# Mutations in an antibody Fv designed against the FeoA domain from Bacillota

Target, whose residues are written without a prefix: MNVAQAKVGVSYIVNKINLTGALERRLEMLGMTSGVKLEVLNKKNHGAVILKVRGTRFAVGREIAEAIEIGGNKDE

Starting Fv, with heavy (H:) and light (L:) chains each numbered sequentially: VH: EVQLQESGAELMKPGASVKISCKATGYTFTSFLMEWIKQRPGHSLEWIGEIDPKTGKTYYNEKVKGKVTFTADASSNTAYMQLSSLTSEDSAVYYCARLLLDTAYWGQGTTLTVSS VL: DIELTQSPATLSVTPGDSVSLSCRASQSVGSVLHWYQQKSHESPRLLIKYASSLASGIPSRFSGSGSGTDFTLSINSVETEDFGVYFCQQIYGDVITFGGGTKLDIK

Predicted structure:
């Protein structure tokens, strides 16, 4: 499943990020790498998702959210 | 509060080199990419590239390769851009910026004038 | 590189008018397109993120729409502080690019 399909208020583990270039570099700097926990804080119109990773909040648009593959709730 | 403070305006002769600085405050300098953007008078913004301040790894726009060199000093929270072999085409305002997925912080800009 | 083409280059309006600015991408960027405002002698300011979401502190008279290759920034009832240059930006591709800008001038 991907972040666009994720439930608000649930934490997931990042499996894979299907992005390259400038987007990949920015996600990596935020700590978004395979095996890292992310929390889905909110969802906005048009598929934007508010995430928290390693204490940092940021929004990703629909296309970025669809490219972040996630797995089960490790800390729920 | 995030602030990016650039060095002052430069007046340079053709063929010279110049080094522009960008001091970051209000966030963990090594946790975010630092961008450099050029704006010639009356023109749009042109992305020059970026540096990872933690590792020193750089990413340059292919169009400016060989013109610019990025460095970063984590101990002083300062990023640098050096321009070499200056020509009148290098006269512009140069911004440092932190361009994240959904937020942006910009320095005040450094005006570079290259004049015979 | 993904080129962004903005139109018109200049738009002269009277305060109170409503306007739309166009940005066209040379290939799809999905919704990963941002809008900036730059006033004279100032650094750019983020207005719209992800094609349609207002950035923090931006008045609701600004709105954005579009996806893929065609994008629009709309200003409902232009105010005097809105005059300046507007740029679109994409970070979807390998290289960050900006549009050529639309200058919003007082008529």
């Amino acid at each position: 499943m991907n972040v666009a399909q994720a439930k608000v208020g649930v934490s997931y583990i990042v499996n894979k990020i299907n992005l390259t270039g400038a987007l990949e570099r920015r996600l990596e700097m935020l700590g978004m790498t395979s095996g890292v926990k992310l929390e889905v804080l909110n969802k906005k119109n048009h598929g934007a998702v508010i995430l928290k990773v390693r204490g940092t909040r940021f929004a990703v648009g629909r296309e970025i959210a669809e490219a972040i593959e996630i797995g089960g709730n490790k800390d729920e | 509060e995030v602030q990016l403070q650039e060095s002052g305006a430069e007046l340079m002769k053709p063929g010279a080199s110049v080094k522009i600085s960008c001091k970051a405050t209000g966030y963990t300098f090594t946790s975010f990419l630092m961008e450099w953007i050029k704006q010639r008078p009356g023109h749009s913004l042109e992305w020059i590239g970026e540096i990872d301040p933690k590792t020193g790894k750089t990413y340059y726009n292919e169009k400016v390769k060989g013109k610019v060199t990025f460095t970063a000093d984590a101990s002083s929270n300062t990023a640098y851009m050096q321009l070499s072999s200056l020509t009148s085409e290098d006269s512009a305002v140069y911004y440092c910026a932190r361009l994240l997925l959904d937020t942006a912080y910009w320095g005040q800009g450094t005006t570079l004038t290259v004049s015979s | 590189d993904i080129e962004l083409t903005q139109s018109p280059a200049t738009l002269s309006v009277t305060p109170g008018d409503s306007v739309s600015l166009s940005c066209r991408a040379s290939q799809s960027v999905g919704s990963v397109l941002h809008w900036y405002q730059q006033k004279s002698h100032e650094s750019p300011r983020l207005l719209i993120k992800y094609a349609s979401s207002l950035a923090s502190g931006i008045p609701s008279r600004f709105s954005g729409s579009g996806s893929g290759t065609d994008f629009t920034l709309s200003i409902n009832s232009v105010e005097t502080e809105d005059f300046g240059v507007y740029f679109c930006q994409q970070i979807y591709g390998d290289v960050i690019t900006f549009g050529g800008g639309t200058k919003l001038d007082i008529k």

All structures and binding effects described here are computational predictions, and none rests on experimental measurement.

## Design 1

With H:L101->F / L:S31->Y, the modelled interaction is about as strong as in the starting Fv, which remains the reference. In CDR-H3, H:L101 lies against R26, L27 and F58, and the larger phenylalanine also reaches L23, L30, V60 and I64. In CDR-L1, the tyrosine rests against R62, but the backbone hydrogen bond from L:S31 to E63 is lost. A gain at one site may offset a loss at the other.

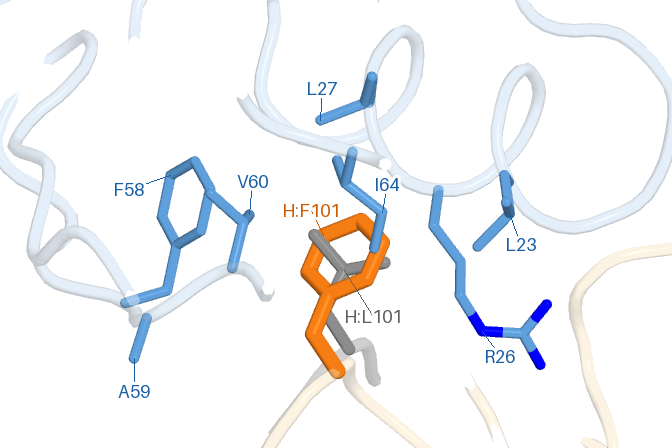
H:L101->F is shown with the old side chain in gray, the new one in orange, and target residues, including L23, L27, F58 and I64, in blue. The close-ups each come from a single predicted structure, whose polar contacts are dashed; a bond that most other predictions lack is treated as absent in the text.

## Design 2

H:L101->F / L:Y50->F strengthens the modelled interaction and becomes the reference. H:F101 again extends beyond the leucine's contacts to L23, V60 and I64, filling a largely hydrophobic surface between the target's helices and strand. In CDR-L2, L:F50 stays against V60 and G61 but gives up the tyrosine's contact with I64 and its hydrogen bond to the A59 backbone. Elsewhere, L:G93 gains a main-chain hydrogen bond with A22. Fuller nonpolar packing plausibly helps, although neither mutation is tested alone.

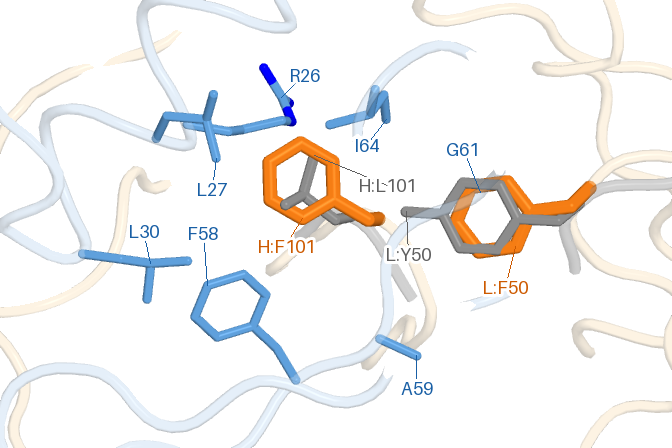
H:L101->F / L:Y50->F is shown near R26, L27, F58, A59, G61 and I64.

## Design 3

Adding H:S31->T / H:L99->F makes the modelled interaction stronger, and both mutations are carried forward. In CDR-H1, H:S31 only grazes M29, while the threonine also brushes L30 and T56. In CDR-H3, H:F99 keeps the backbone hydrogen bond that the leucine makes to R26. These small changes do not explain the gain or show which mutation supplies it.

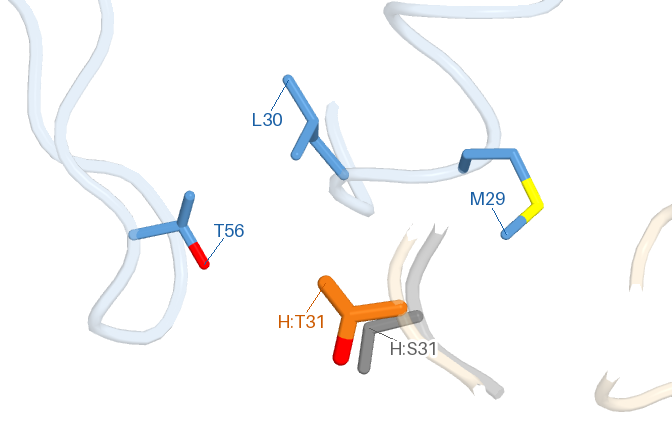
H:S31->T is shown beside M29, L30 and T56.

## Design 4

L:D94->E leaves the modelled interaction essentially unchanged and is not kept. This CDR-L3 aspartate hydrogen-bonds to the G21 backbone and, through its own backbone, to R25. The longer glutamate preserves both bonds, lies closer against G21 and adds a salt bridge with R25. The new charge pair may barely repay the cost of desolvating and ordering a flexible side chain.

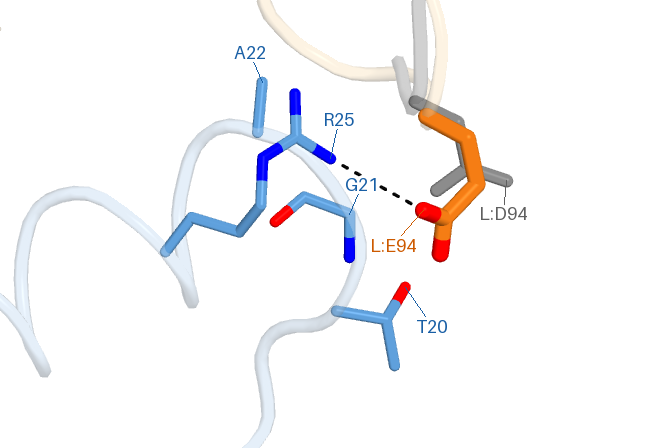
L:D94->E is shown with T20, G21, A22 and R25.

## Design 5

The modelled interaction gets weaker with L:G93->S, so design 3 remains the reference. The CDR-L3 glycine forms a main-chain hydrogen bond with the helical residue A22, whereas serine makes only glancing contact. Glycine probably allows a close approach or a backbone conformation that even a small side chain disfavors.

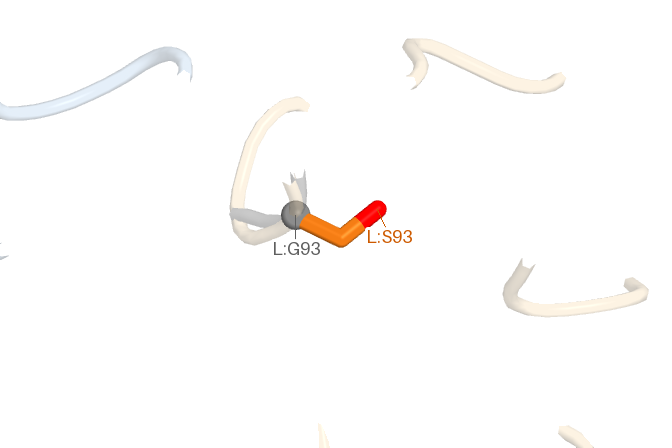
L:G93->S is shown, with no target residue near enough to be drawn.

## Design 6

H:F32->M / L:D94->Y makes the modelled interaction much weaker and is discarded. In CDR-H1, H:F32 lies against L30 and T56, but methionine retains only L30. L:Y94 keeps the backbone bond to R25 and loses the aspartate's bond to G21. H:L100 also loses contact with R26 and L30, suggesting that the disturbance spreads into CDR-H3. Either mutation could be responsible.

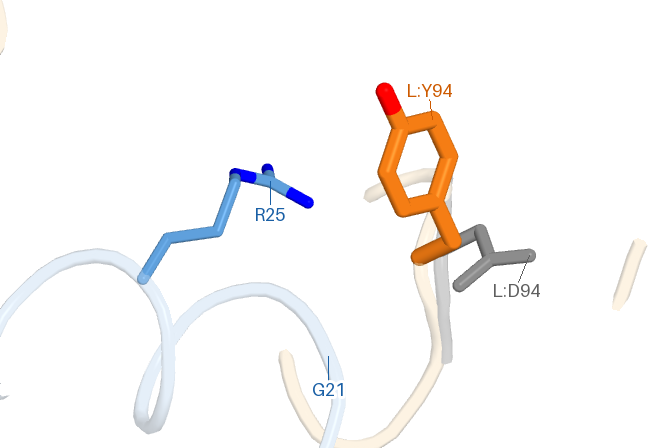
L:D94->Y is shown near G21 and R25, with the old binder superimposed on the new pose.

## Design 7

For L:S31->N / L:I91->L, the modelled interaction holds about level, and the reference stands. The asparagine replaces a hydrogen bond to E63 with light contacts along G61, R62 and E63. In CDR-L3, the leucine rests against R26, whereas the isoleucine meets L23. H:D102 and L:F50 gain contacts with the target strand while H:F32 leaves L30, so the changes may roughly cancel.

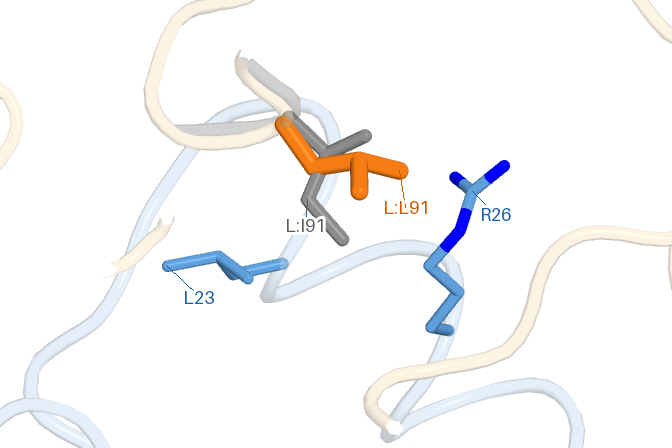
L:I91->L is shown with L23 and R26.

## Design 8

H:D52->S / H:F101->W greatly weakens the modelled interaction, and neither mutation is retained. The CDR-H2 serine touches M29 just as the aspartate does. H:W101 gains L30 and a hydrogen bond to the A59 backbone but loses L23, and H:F32 parts from T56. The indole may be too bulky to sit as phenylalanine does, although removing the acid at H:D52 could also contribute.

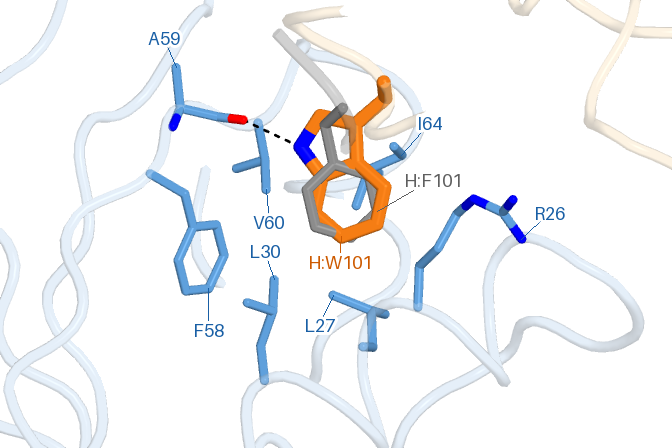
H:F101->W is shown among R26, L27, L30, F58, A59, V60 and I64.

## Design 9

With L:G30->W, the modelled interaction gets stronger, making this design the reference. The CDR-L1 glycine scarcely reaches E63, whereas tryptophan lies against L19, E63 and I64. Nearby L:V32 also comes into contact with I64. The broad ring probably helps by covering nonpolar surface, between a target loop and helix, that glycine leaves unused.

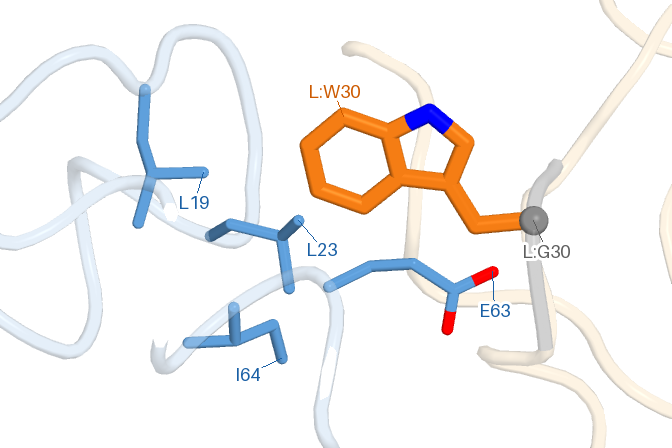
L:G30->W is shown with L19, L23, E63 and I64.

## Design 10

L:S31->A has no appreciable effect on the modelled interaction and is not adopted. Alanine preserves the hydrogen bond to E63, which here comes from the binder's backbone. The serine hydroxyl therefore appears dispensable.

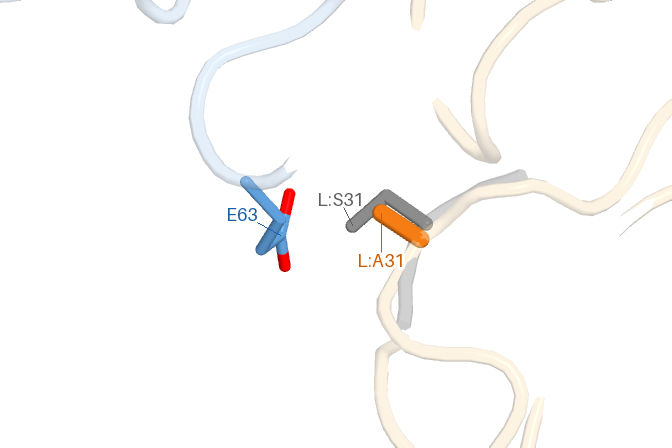
L:S31->A is shown beside E63.

## Design 11

After H:Y59->A, the modelled interaction is much weaker, and design 9 remains the reference. The CDR-H2 tyrosine lies against R25, while alanine makes no persistent contact with the target. An aromatic ring can shield an arginine's aliphatic stem and engage its guanidinium group, and losing this support probably accounts for the drop.

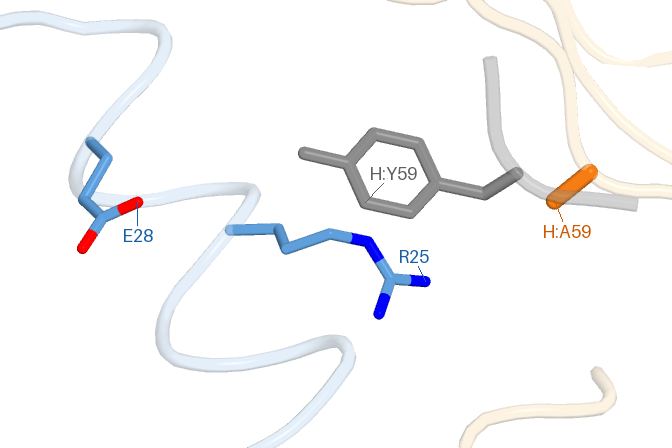
H:Y59->A is shown near R25 and E28.

## Design 12

The modelled interaction weakens sharply with H:F101->W / L:I96->D, and the pair is rejected. In the reference, H:F101 fills the hydrophobic patch and L:I96, in CDR-L3, lightly touches A22 and R26. The mutant cannot be placed on the target with confidence, so its contacts cannot be interpreted. Tryptophan here also accompanies a large loss in design 8, but a new charge at a nonpolar position may be harmful too.

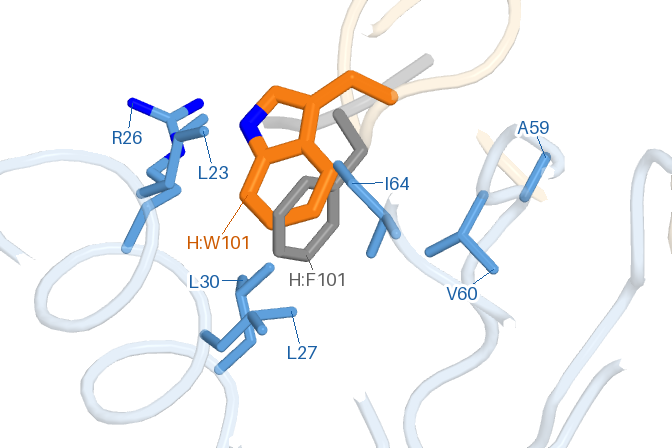
H:F101->W is shown with target residues including L23, R26, L27, V60 and I64.

## Design 13

H:Y59->F / H:F99->K gives a far weaker modelled interaction and is not carried forward. H:F59 only skims R25, against which the tyrosine rests. H:K99 loses the backbone hydrogen bond to R26 and puts a positive charge beside that arginine. The salt bridge between H:E35 and R26 also disappears, as does the bond from H:D102 to A59. Charge repulsion is a plausible cause, but the missing tyrosine hydroxyl cannot be excluded.

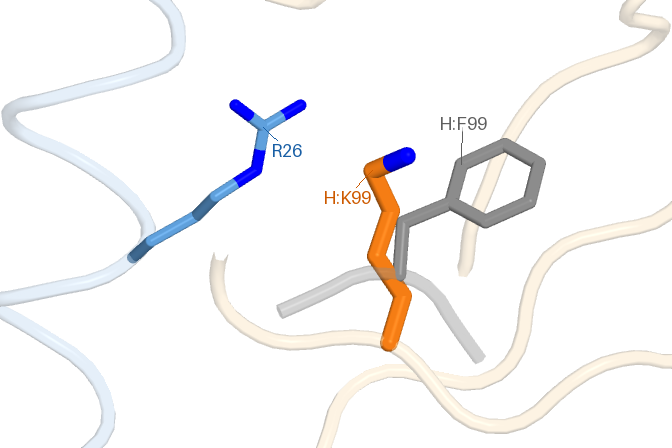
H:F99->K is shown beside R26.

## Design 14

Introducing H:T30->W / L:G93->S makes the modelled interaction much weaker, leaving the reference in place. The CDR-H1 tryptophan, like the threonine, only brushes M29. L:S93 again forfeits the main-chain bond with A22, and L:I91 leaves L23. L:D94 trades its backbone bond to R25 for a salt bridge and other contacts. Design 5 implicates the serine, but the tryptophan's share is unknown.

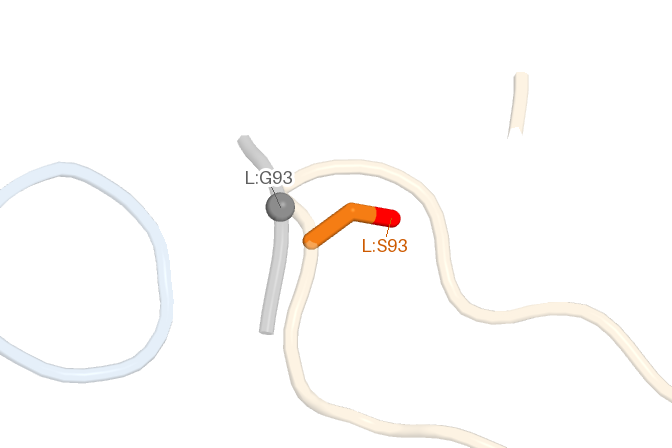
L:G93->S is shown, with no target residue within drawing range.

## Design 15

H:L100->E strongly weakens the modelled interaction and is discarded. This CDR-H3 leucine nestles against R26, L30 and F58, whereas glutamate holds no lasting contact with the target. Despite the neighboring arginine, the site appears to need a nonpolar side chain, probably because a carboxylate is costly to bury beside L30 and F58.

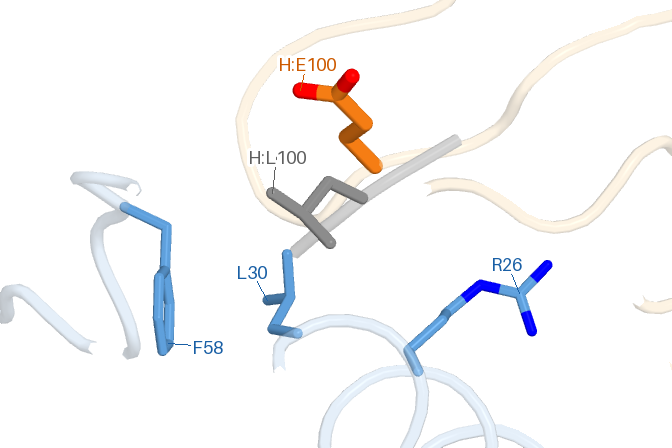
H:L100->E is shown with R26, L30 and F58.

## Design 16

With L:W30->Y / L:V32->F, the modelled interaction becomes far weaker, so the reference is kept. L:Y30 maintains none of the tryptophan's contacts with L19, E63 and I64. L:F32 reaches L19 and L23 in addition to the valine's partner, I64, but the hydrogen bonds from L:S31 to E63 and from H:D102 to A59 are lost. The phenylalanine may crowd its neighbors, or tyrosine may be a poor substitute for the larger ring.

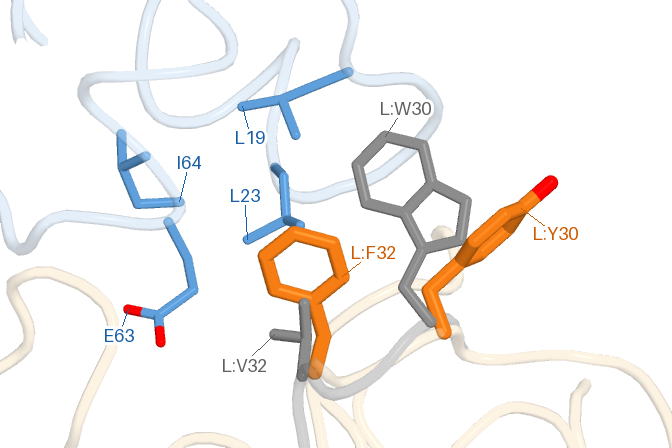
L:W30->Y / L:V32->F is shown near L19, L23, E63 and I64, with the old binder overlaid on the new pose.

## Design 17

H:F101->Y leads to a much weaker modelled interaction and is not retained. Tyrosine touches the same residues as phenylalanine and adds a hydrogen bond to the L23 backbone. However, L:I91 loses L23, L:G93 loses its bond with A22, and H:F32 loses T56. Accommodating the hydroxyl in this hydrophobic site seems to shift the surrounding loops, at a cost the new bond does not recover.

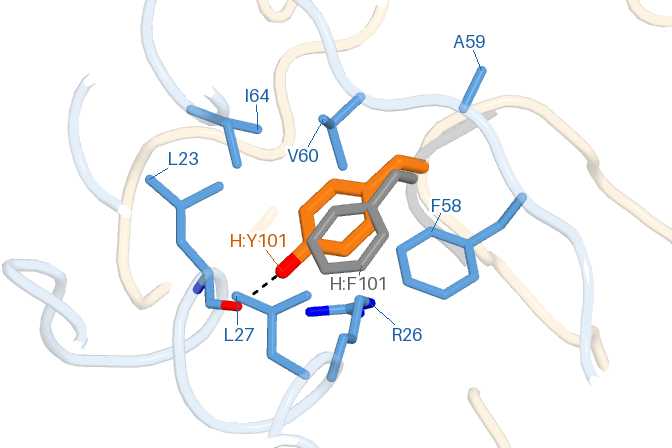
H:F101->Y is shown among L23, R26, L27, F58, A59, V60 and I64.

## Design 18

The modelled interaction gets much weaker with H:F32->Y / H:F99->L, and the reference is unchanged. H:Y32 contacts L30 in place of T56. H:L99 only grazes R26, without the backbone hydrogen bond, and L:G93 loses its bond with A22. Leucine does make the R26 bond in the starting Fv, so its loss depends on context, and the two mutations' effects cannot be separated.

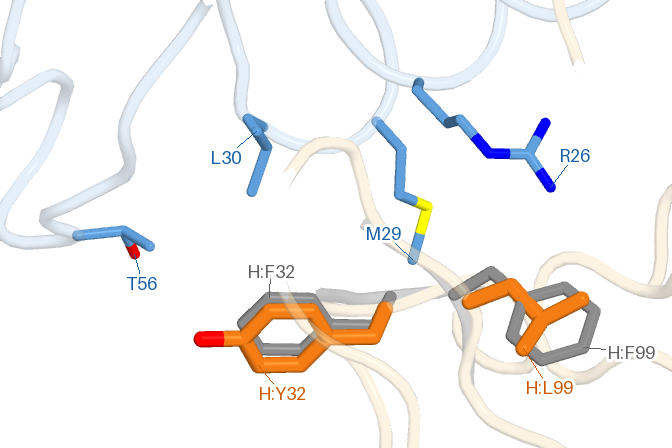
H:F32->Y / H:F99->L is shown with R26, M29, L30 and T56.

## Best design and the preferences of the target

Design 9 is the best overall, with a confidently predicted interface and a far stronger modelled interaction than the starting Fv. It carries H:S31->T / H:L99->F / H:L101->F / L:G30->W / L:Y50->F.

Its sequence is: VH: EVQLQESGAELMKPGASVKISCKATGYTFTTFLMEWIKQRPGHSLEWIGEIDPKTGKTYYNEKVKGKVTFTADASSNTAYMQLSSLTSEDSAVYYCARFLFDTAYWGQGTTLTVSS VL: DIELTQSPATLSVTPGDSVSLSCRASQSVWSVLHWYQQKSHESPRLLIKFASSLASGIPSRFSGSGSGTDFTLSINSVETEDFGVYFCQQIYGDVITFGGGTKLDIK

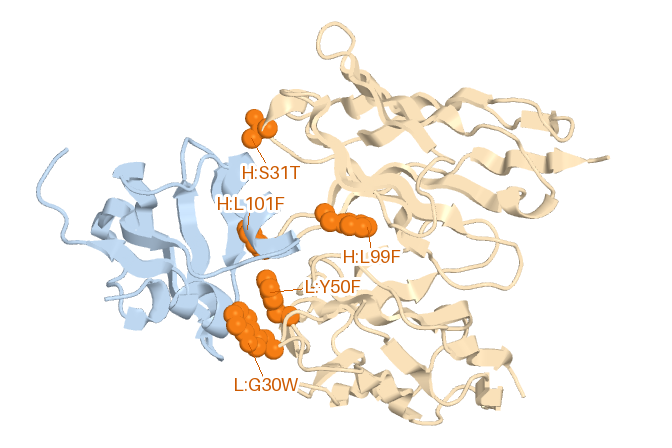
The whole final complex is shown with the target in pale blue, the binder in pale orange, and side chains that differ from the start as orange spheres.

The predictions favor well-fitted nonpolar side chains over the target's hydrophobic surface. H:F101 covers L23, L27, F58, V60 and I64, H:L100 meets L30 and F58, and L:W30 extends the interface over L19 and I64. Along the target strand, H:F32 meets T56, L:F50 lies over A59 to G61, and H:D102 hydrogen-bonds to the A59 backbone.

Around R25 and R26, the favored arrangement combines salt bridges from H:E35 and H:E50 with packing from H:L33 and the ring of H:Y59, plus a backbone bond from H:F99. Glycine is preferred at L:G93, next to A22. There is more latitude at L:S31, which accepts alanine, and at L:D94, which accepts glutamate.

The predictions disfavor a hydroxyl on H:F101, an acid in place of H:L100, truncation of H:Y59 and serine at L:G93. Tryptophan at H:F101 and lysine at H:F99 are also best avoided, although both appear only alongside other mutations. An added hydrogen bond or salt bridge does not by itself strengthen the modelled interaction, especially when it disturbs the packing already in place.